Q: The target is a CopG family transcriptional regulator from Actinomycetes. Its sequence: MAIELSDELIRLEEAAWAEQQENRLTVETAQAVQTAITAHAEATGQSRDEVEAALKKHVRHPAEGDG

The starting nanobody: QVQLQESGGGLVQPGGSLRLSCAASGSLYDVIIMGWYRQTPGNQRELVATITSAGITVYADSLKGRFTISRENAENTVYLQMNSLKPEDTAIYYCKYKDLDSYRRVRSYWGQGTQVTVSS

A model of the two together, with the target as the first chain:
Amino acid sequence: MAIELSDELIRLEEAAWAEQQENRLTVETAQAVQTAITAHAEATGQSRDEVEAALKKHVRHPAEGDG
Amino acid sequence: QVQLQESGGGLVQPGGSLRLSCAASGSLYDVIIMGWYRQTPGNQRELVATITSAGITVYADSLKGRFTISRENAENTVYLQMNSLKPEDTAIYYCKYKDLDSYRRVRSYWGQGTQVTVSS
Repeated sequence: MAIELSDELIRLEEAAWAEQQENRLTVETAQAVQTAITAHAEATGQSRDEVEAALKKHVRHPAEGDG
Repeated sequence: QVQLQESGGGLVQPGGSLRLSCAASGSLYDVIIMGWYRQTPGNQRELVATITSAGITVYADSLKGRFTISRENAENTVYLQMNSLKPEDTAIYYCKYKDLDSYRRVRSYWGQGTQVTVSS
């Protein structure tokens, strides 16, 4: 089964990744992402670790699947 | 172009309550986080609470459940309900919004601040 991700979760990780690439990751963005990952995993019955890994792959490494 | 306007600050006795509001005008992209910060003289701005577009909230540990952040369904309005106010809550309170633009860049916007004073 593919890991289920929501648009809101993806947008939060996109914001965190953008801040991180500019060396300015903020506490509020980092905390929001971590809290949202936990909430999403609980709501969907998915493993938190698998959700986090899939989310980061989707946002940070979108070209890996293209070869 | 984007302007944030706080309201609801003022003078209140210990144990009292205030509700802060922040409304945005201008062209925001996809607002991902809205929040409140506070600052006393000689100190850095302190995070109070944040809320995401999906309603995920985070609070500073020091608040001990006395403050509640909420948002209106019409995007761009955020509230802070402050209950059981103490003299140490005296500060300038700032709202802060973050949006994510079409180039996937994060922008931050700050309000001008509203004074909250808790004194007998």

A: All structures and effects on binding described here are computer predictions, not laboratory measurements.

Q: Numbering each chain sequentially, what comes of swapping the binder's valine 58 to tryptophan and leucine 100 to tyrosine?

A: Predicted binding is essentially unchanged, so neither swap is kept. Trp58 rests against target Gln31, as valine does. In CDR3, Tyr100 gives up leucine's contact with target Arg11, but reaches Ala15 and adds a hydrogen bond to Glu14. Binder Thr52 also leaves target Leu12, so gains and losses may cancel.

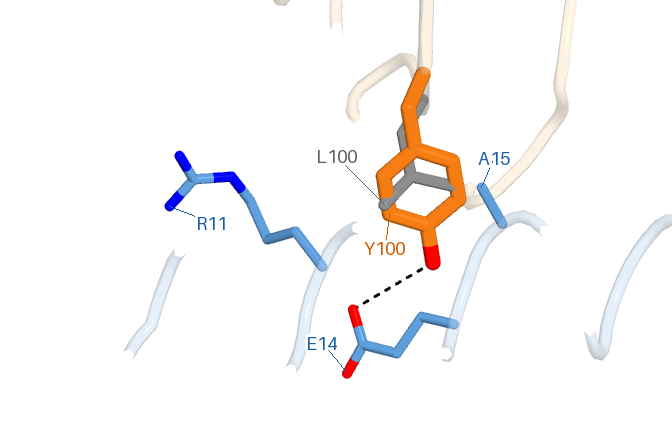
Leucine 100 to tyrosine beside target Arg11, Glu14 and Ala15, with the old side chain gray, the new orange and the target blue. Here and below, any dashes link polar atoms that lie close in one sampled model; the text goes by what most predictions agree on, which may be fewer bonds.

Q: What about aspartate 30 to tyrosine, in CDR1?

A: Predicted affinity rises, and this variant becomes the parent sequence. Aspartate's salt bridge to target Arg11 gives way to a hydrogen bond, with tyrosine still lying against the arginine. Binder Ile32 gains contact with target Arg11 and Leu12, and binder Leu100 with Ala15. Closer packing along this helix seems to outweigh the lost charge pair.

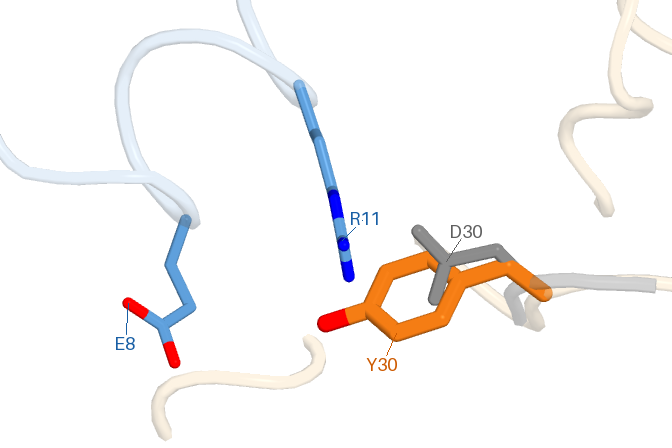
Aspartate 30 to tyrosine, with target Glu8 and Arg11.

Q: And threonine 52 to tyrosine, in CDR2?

A: Predicted affinity falls sharply. Threonine sits against target Leu12, whereas the ring moves to Ala32 and Thr35. Despite new contacts elsewhere, binder Ile33 loses target Leu12 and Thr29, and binder Val58 loses Gln31. The ring apparently fits poorly among these neighbours.

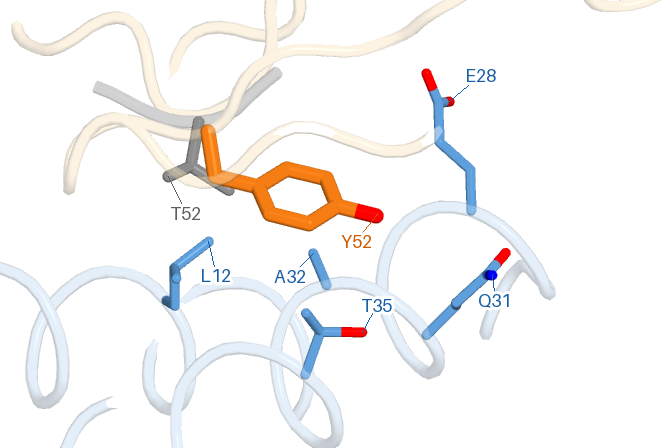
Threonine 52 to tyrosine, with target Leu12, Ala32 and Thr35.

Q: How do valine 31 to isoleucine, isoleucine 32 to leucine and valine 106 to proline fare together?

A: Predicted binding is reduced. Binder position 31 makes no lasting contact either way. Leu32 keeps target Arg11 and Leu12 but drops Ala15, while Pro106 adds target Ala18 to valine's Ala15 and Glu19. Proline also constrains the backbone, but no swap can be singled out.

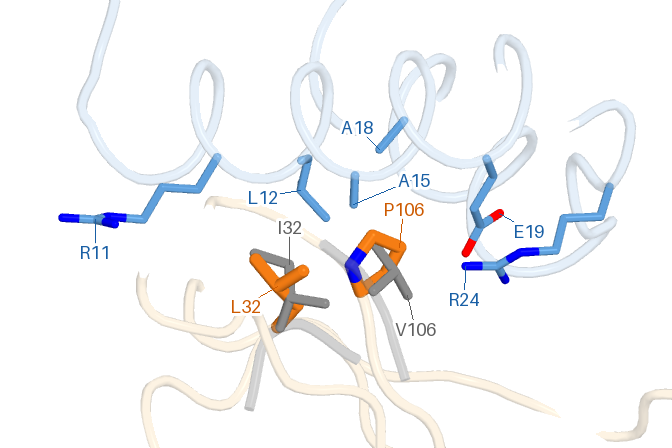
Isoleucine 32 to leucine and valine 106 to proline, with target Leu12, Ala15, Ala18 and Glu19.

Q: What if tyrosine 29 to serine accompanies threonine 52 to tyrosine?

A: There is a large fall in predicted affinity. Neither residue at binder position 29 holds the target steadily, and Tyr52 again leaves target Leu12 for Ala32. Binder Ile33, Ala54 and Leu100 lose their respective contacts with target Leu12, Glu8 and Ala15.

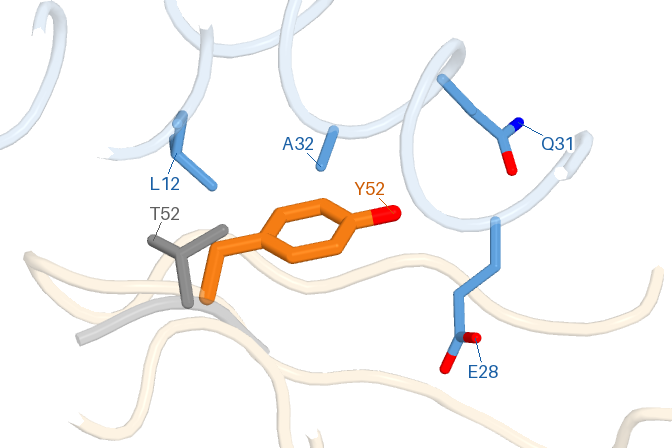
Threonine 52 to tyrosine, with target Leu12, Gln31 and Ala32.

Q: What does serine 53 to glutamate do?

A: Predicted binding is greatly reduced, and the binder has no reliable placement. Serine only grazes target Glu8, so a longer, negatively charged side chain there plausibly brings repulsion or crowding.

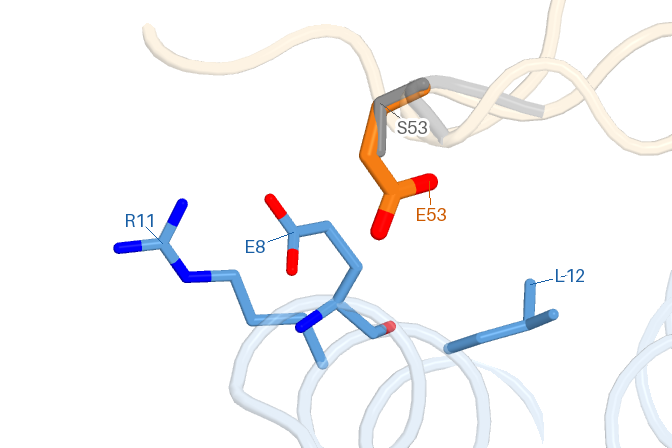
Serine 53 to glutamate, overlaid on the parent's pose near target Glu8, Arg11 and Leu12.

Q: Suppose threonine 52 to tyrosine comes with isoleucine 56 to valine?

A: Predicted affinity falls steeply. Tyr52 retains target Leu12, reaches Ala36 and hydrogen bonds to its backbone. The shorter Val56 keeps target Thr35 but loses Ala36. Binder Ala54 and Leu100 also part from target Glu8 and Ala15, suggesting that the ring is accommodated at a cost elsewhere.

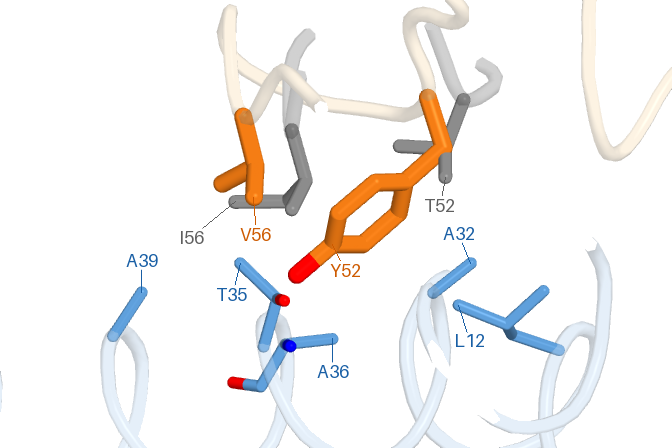
Threonine 52 to tyrosine and isoleucine 56 to valine, with target Leu12, Thr35 and Ala36.

Q: And isoleucine 33 to leucine, in CDR1?

A: Predicted binding stays about level, and the parent sequence stands. Leucine trades isoleucine's contacts with target Leu12 and Thr29 for one with Glu28, so those particular contacts appear dispensable.

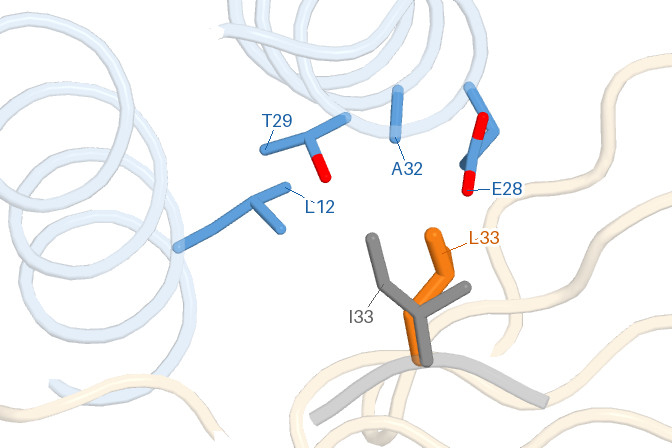
Isoleucine 33 to leucine, with target Leu12, Glu28 and Thr29.

Q: What about threonine 52 to tyrosine, alanine 54 to glycine and isoleucine 56 to valine?

A: Predicted binding is improved, and all three enter the parent sequence. Tyr52 spans target Glu8, Leu12 and Ala36, while Val56 adds Ala39 to isoleucine's Thr35 and Ala36. Gly54 only brushes target Glu8, where alanine makes firmer contact. The same variant without glycine fares much worse, so this swap makes the difference, perhaps by giving CDR2 the room or flexibility to seat the ring.

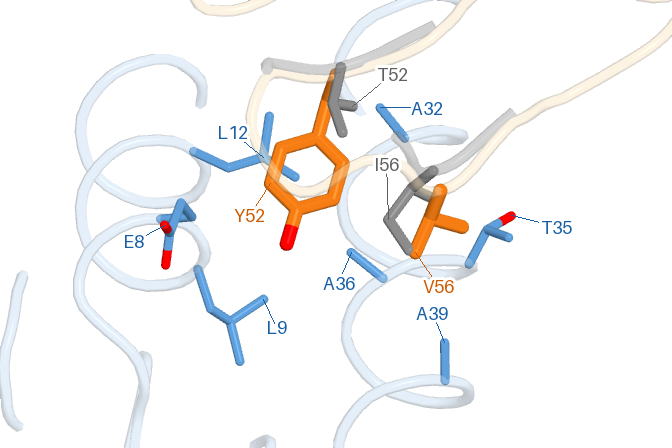
Threonine 52 to tyrosine and isoleucine 56 to valine, with target Glu8, Leu12, Thr35, Ala36 and Ala39.

Q: How does valine 106 to glycine fare, in CDR3?

A: Predicted affinity falls a long way, with no dependable binding arrangement. Valine covers target Ala15 and Glu19 and has a backbone hydrogen bond with Arg24. Glycine removes the nonpolar side chain and may loosen the loop as well.

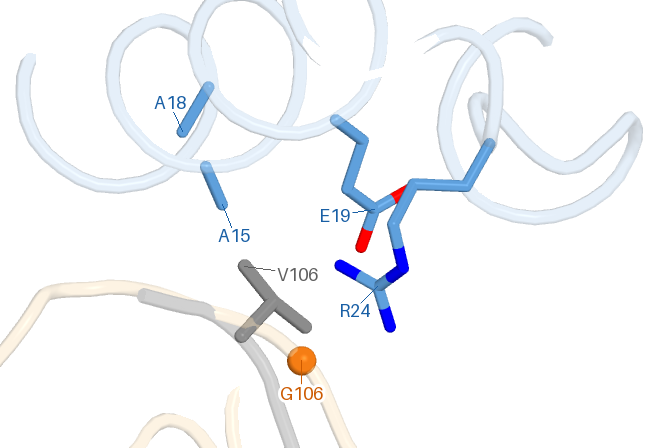
Valine 106 to glycine, with target Ala15, Glu19 and Arg24.

Q: And tyrosine 30 to leucine with tyrosine 52 to aspartate?

A: Predicted binding is severely reduced, and the binder's position becomes uncertain. One ring lost lies against target Arg11, the other against Glu8, Leu12 and Ala36. Aspartate probably suits that acidic and nonpolar patch badly, though either swap could be responsible.

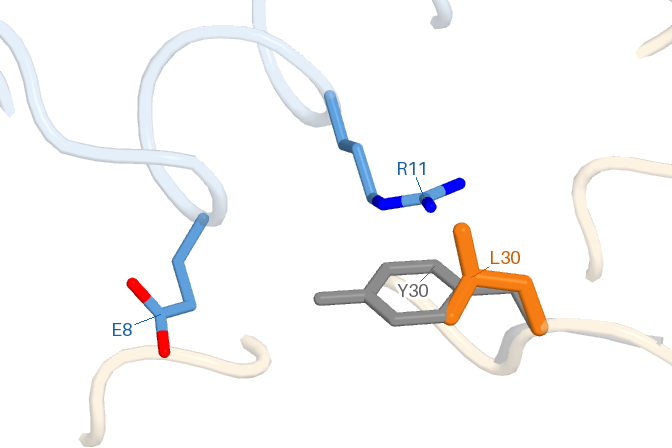
Tyrosine 30 to leucine, overlaid on the parent's pose near target Glu8 and Arg11.

Q: What follows from tyrosine 29 to serine with isoleucine 33 to methionine?

A: Predicted affinity rises, making this the parent sequence. Neither new residue touches the target consistently, although the outgoing isoleucine meets target Leu12 and Thr29. Binder Tyr52 leaves target Glu8 and Ala36 and hydrogen bonds to Thr29, including its backbone. Framework Leu47 gains target Glu28, while binder Val56 loses Ala39. The benefit looks indirect and cannot be assigned to one swap.

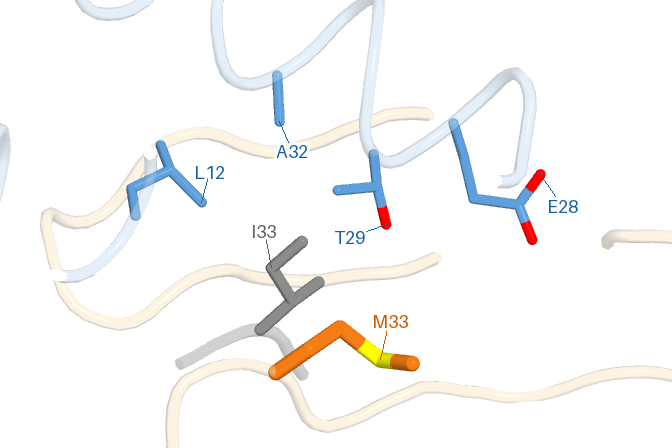
Isoleucine 33 to methionine, with target Leu12, Glu28 and Thr29.

Q: What about arginine 104 to glycine?

A: A large fall in predicted affinity follows, without a trustworthy model of the complex. This CDR3 arginine lies against target Glu14 and forms a salt bridge with it. Glycine can supply neither interaction, which likely explains the loss.

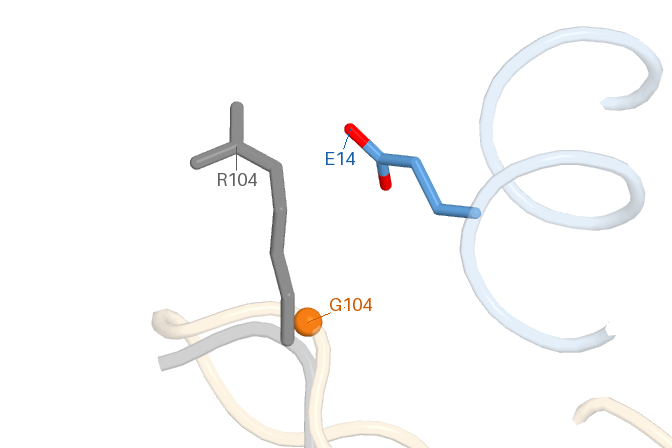
Arginine 104 to glycine, overlaid on the parent's pose near target Glu14.

Q: And leucine 100 to glutamine?

A: Predicted binding is reduced. Leucine nestles against target Arg11 and Ala15, while glutamine merely skims them and Glu14. Binder Ile32 also loses target Ala15. New hydrogen bonds from binder Tyr30 and Ser53 to target Glu8 apparently fail to repay the lost nonpolar packing.

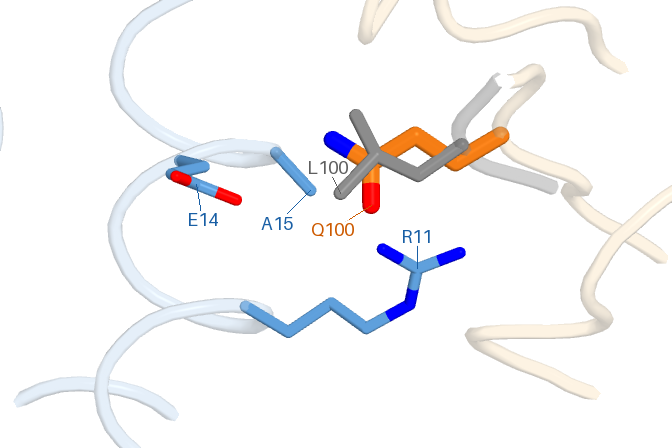
Leucine 100 to glutamine, with target Arg11, Glu14 and Ala15.

Q: What does lysine 98 to phenylalanine do?

A: Predicted affinity falls heavily, and no convincing placement emerges. The CDR3 lysine forms a salt bridge with target Glu19 and a hydrogen bond with Thr29. A bulky, uncharged ring can make neither, and probably leaves these polar groups poorly partnered.

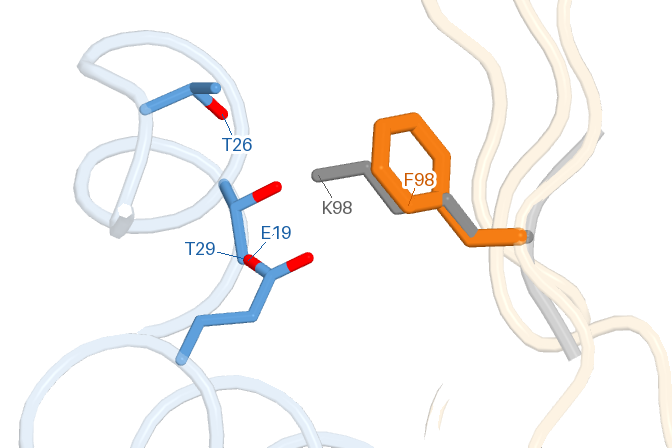
Lysine 98 to phenylalanine, overlaid on the parent's pose near target Glu19, Thr26 and Thr29.

Q: How about tyrosine 30 to tryptophan with valine 56 to arginine?

A: Predicted binding is much reduced, leaving the binding arrangement unresolved. In the parent sequence, Tyr30 meets target Arg11, and Val56 fits against target Ala32, Thr35 and Ala36. Both replacements are larger, and arginine brings charge to a mostly nonpolar surface, but their effects cannot be separated.

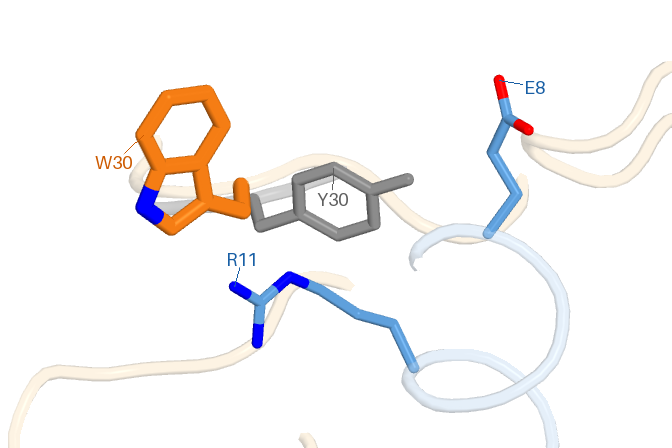
Tyrosine 30 to tryptophan, overlaid on the parent's pose near target Glu8 and Arg11.

Q: And threonine 50 to valine, valine 56 to tyrosine and leucine 100 to tyrosine?

A: Predicted affinity falls markedly. Val50 presses more closely on target Glu28 than threonine does, but Tyr56 keeps only Ala36, losing Ala32 and Thr35. Tyr100 again leaves target Arg11 and hydrogen bonds to Glu14. Binder Lys98 and Arg104 lose packing against target Glu19 and Glu14, respectively. Since Tyr100 is tolerated in an earlier variant, bulk at 56 is a suspect, though unproven.

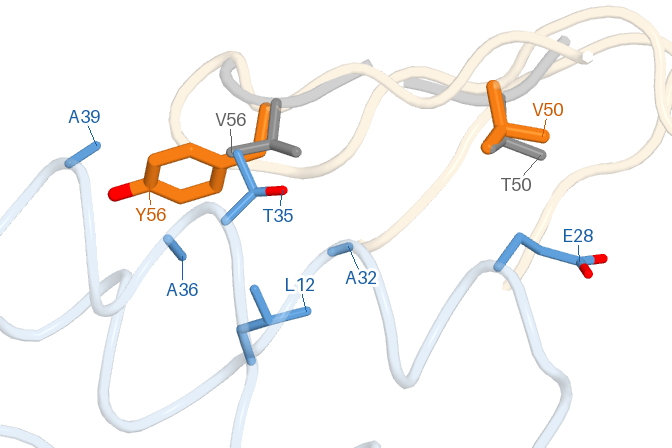
Valine 56 to tyrosine and threonine 50 to valine, with target Glu28, Ala32, Thr35 and Ala36.

Q: What about valine 58 to phenylalanine with valine 106 to tyrosine?

A: Predicted binding is strongly reduced. Phe58 keeps target Glu28 and Gln31 but loses Ala32. Tyr106 gains target Ala18 and a hydrogen bond to Glu19, but lacks valine's backbone bond with Arg24. Framework Tyr37 loses its hydrogen bond to target Glu28, binder Leu47 leaves that residue too, and binder Tyr52 leaves Leu12. Together, the rings seem to displace established contacts.

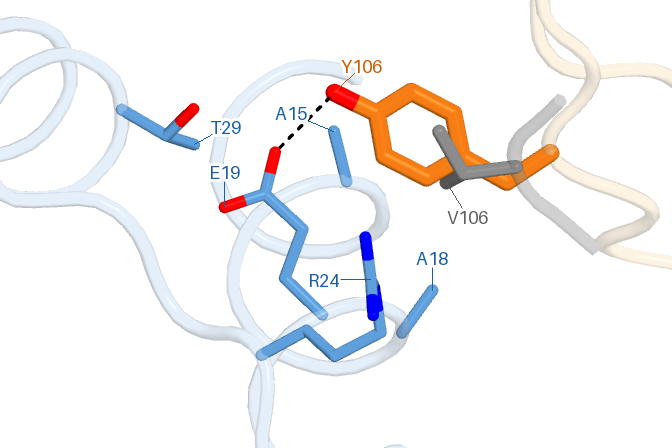
Valine 106 to tyrosine, with target Ala15, Ala18, Glu19 and Arg24.

Q: Which design comes out best?

A: The parent sequence carrying Ser29, Tyr30, Met33, Tyr52, Gly54 and Val56. Its predicted binding is greatly improved over the start, and its interface is modelled with confidence.

Its sequence: QVQLQESGGGLVQPGGSLRLSCAASGSLSYVIMMGWYRQTPGNQRELVATIYSGGVTVYADSLKGRFTISRENAENTVYLQMNSLKPEDTAIYYCKYKDLDSYRRVRSYWGQGTQVTVSS

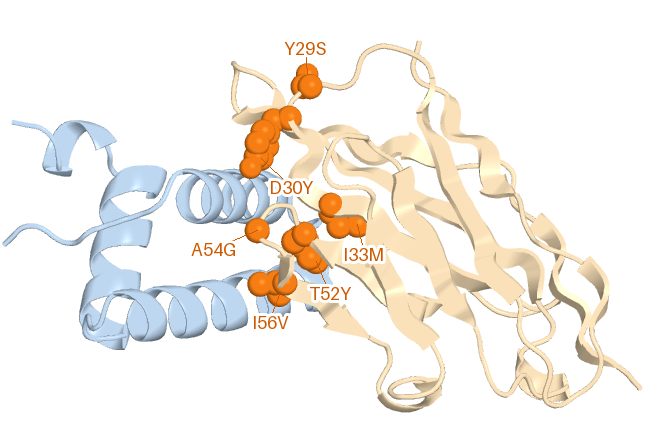
The final complex, with the target pale blue, the binder pale orange and side chains differing from the start as orange spheres.

Q: What does this target want from a binder?

A: The predictions favor positive charges at binder 98 and 104, where lysine and arginine pair with target Glu19 and Glu14. Along the same helix, they favor tyrosine at binder 30 against target Arg11, and nonpolar Ile32, Leu100 and Val106 around target Ala15.

On the neighbouring helix, compact binder Val56 and Val58 cover the surface from target Glu28 to Ala36, while framework Tyr37 and Leu47 hold Glu28. Binder Tyr52 links target Leu12 with Thr29 and Ala32, but is favored only in variants with glycine at binder 54.

The predictions argue against glutamate at binder 53, phenylalanine at 98, glutamine at 100 and glycine at 104 or 106. Large side chains at 56 also look risky, though they appear only alongside other swaps. An added hydrogen bond is no assurance of higher predicted affinity when the surrounding packing suffers.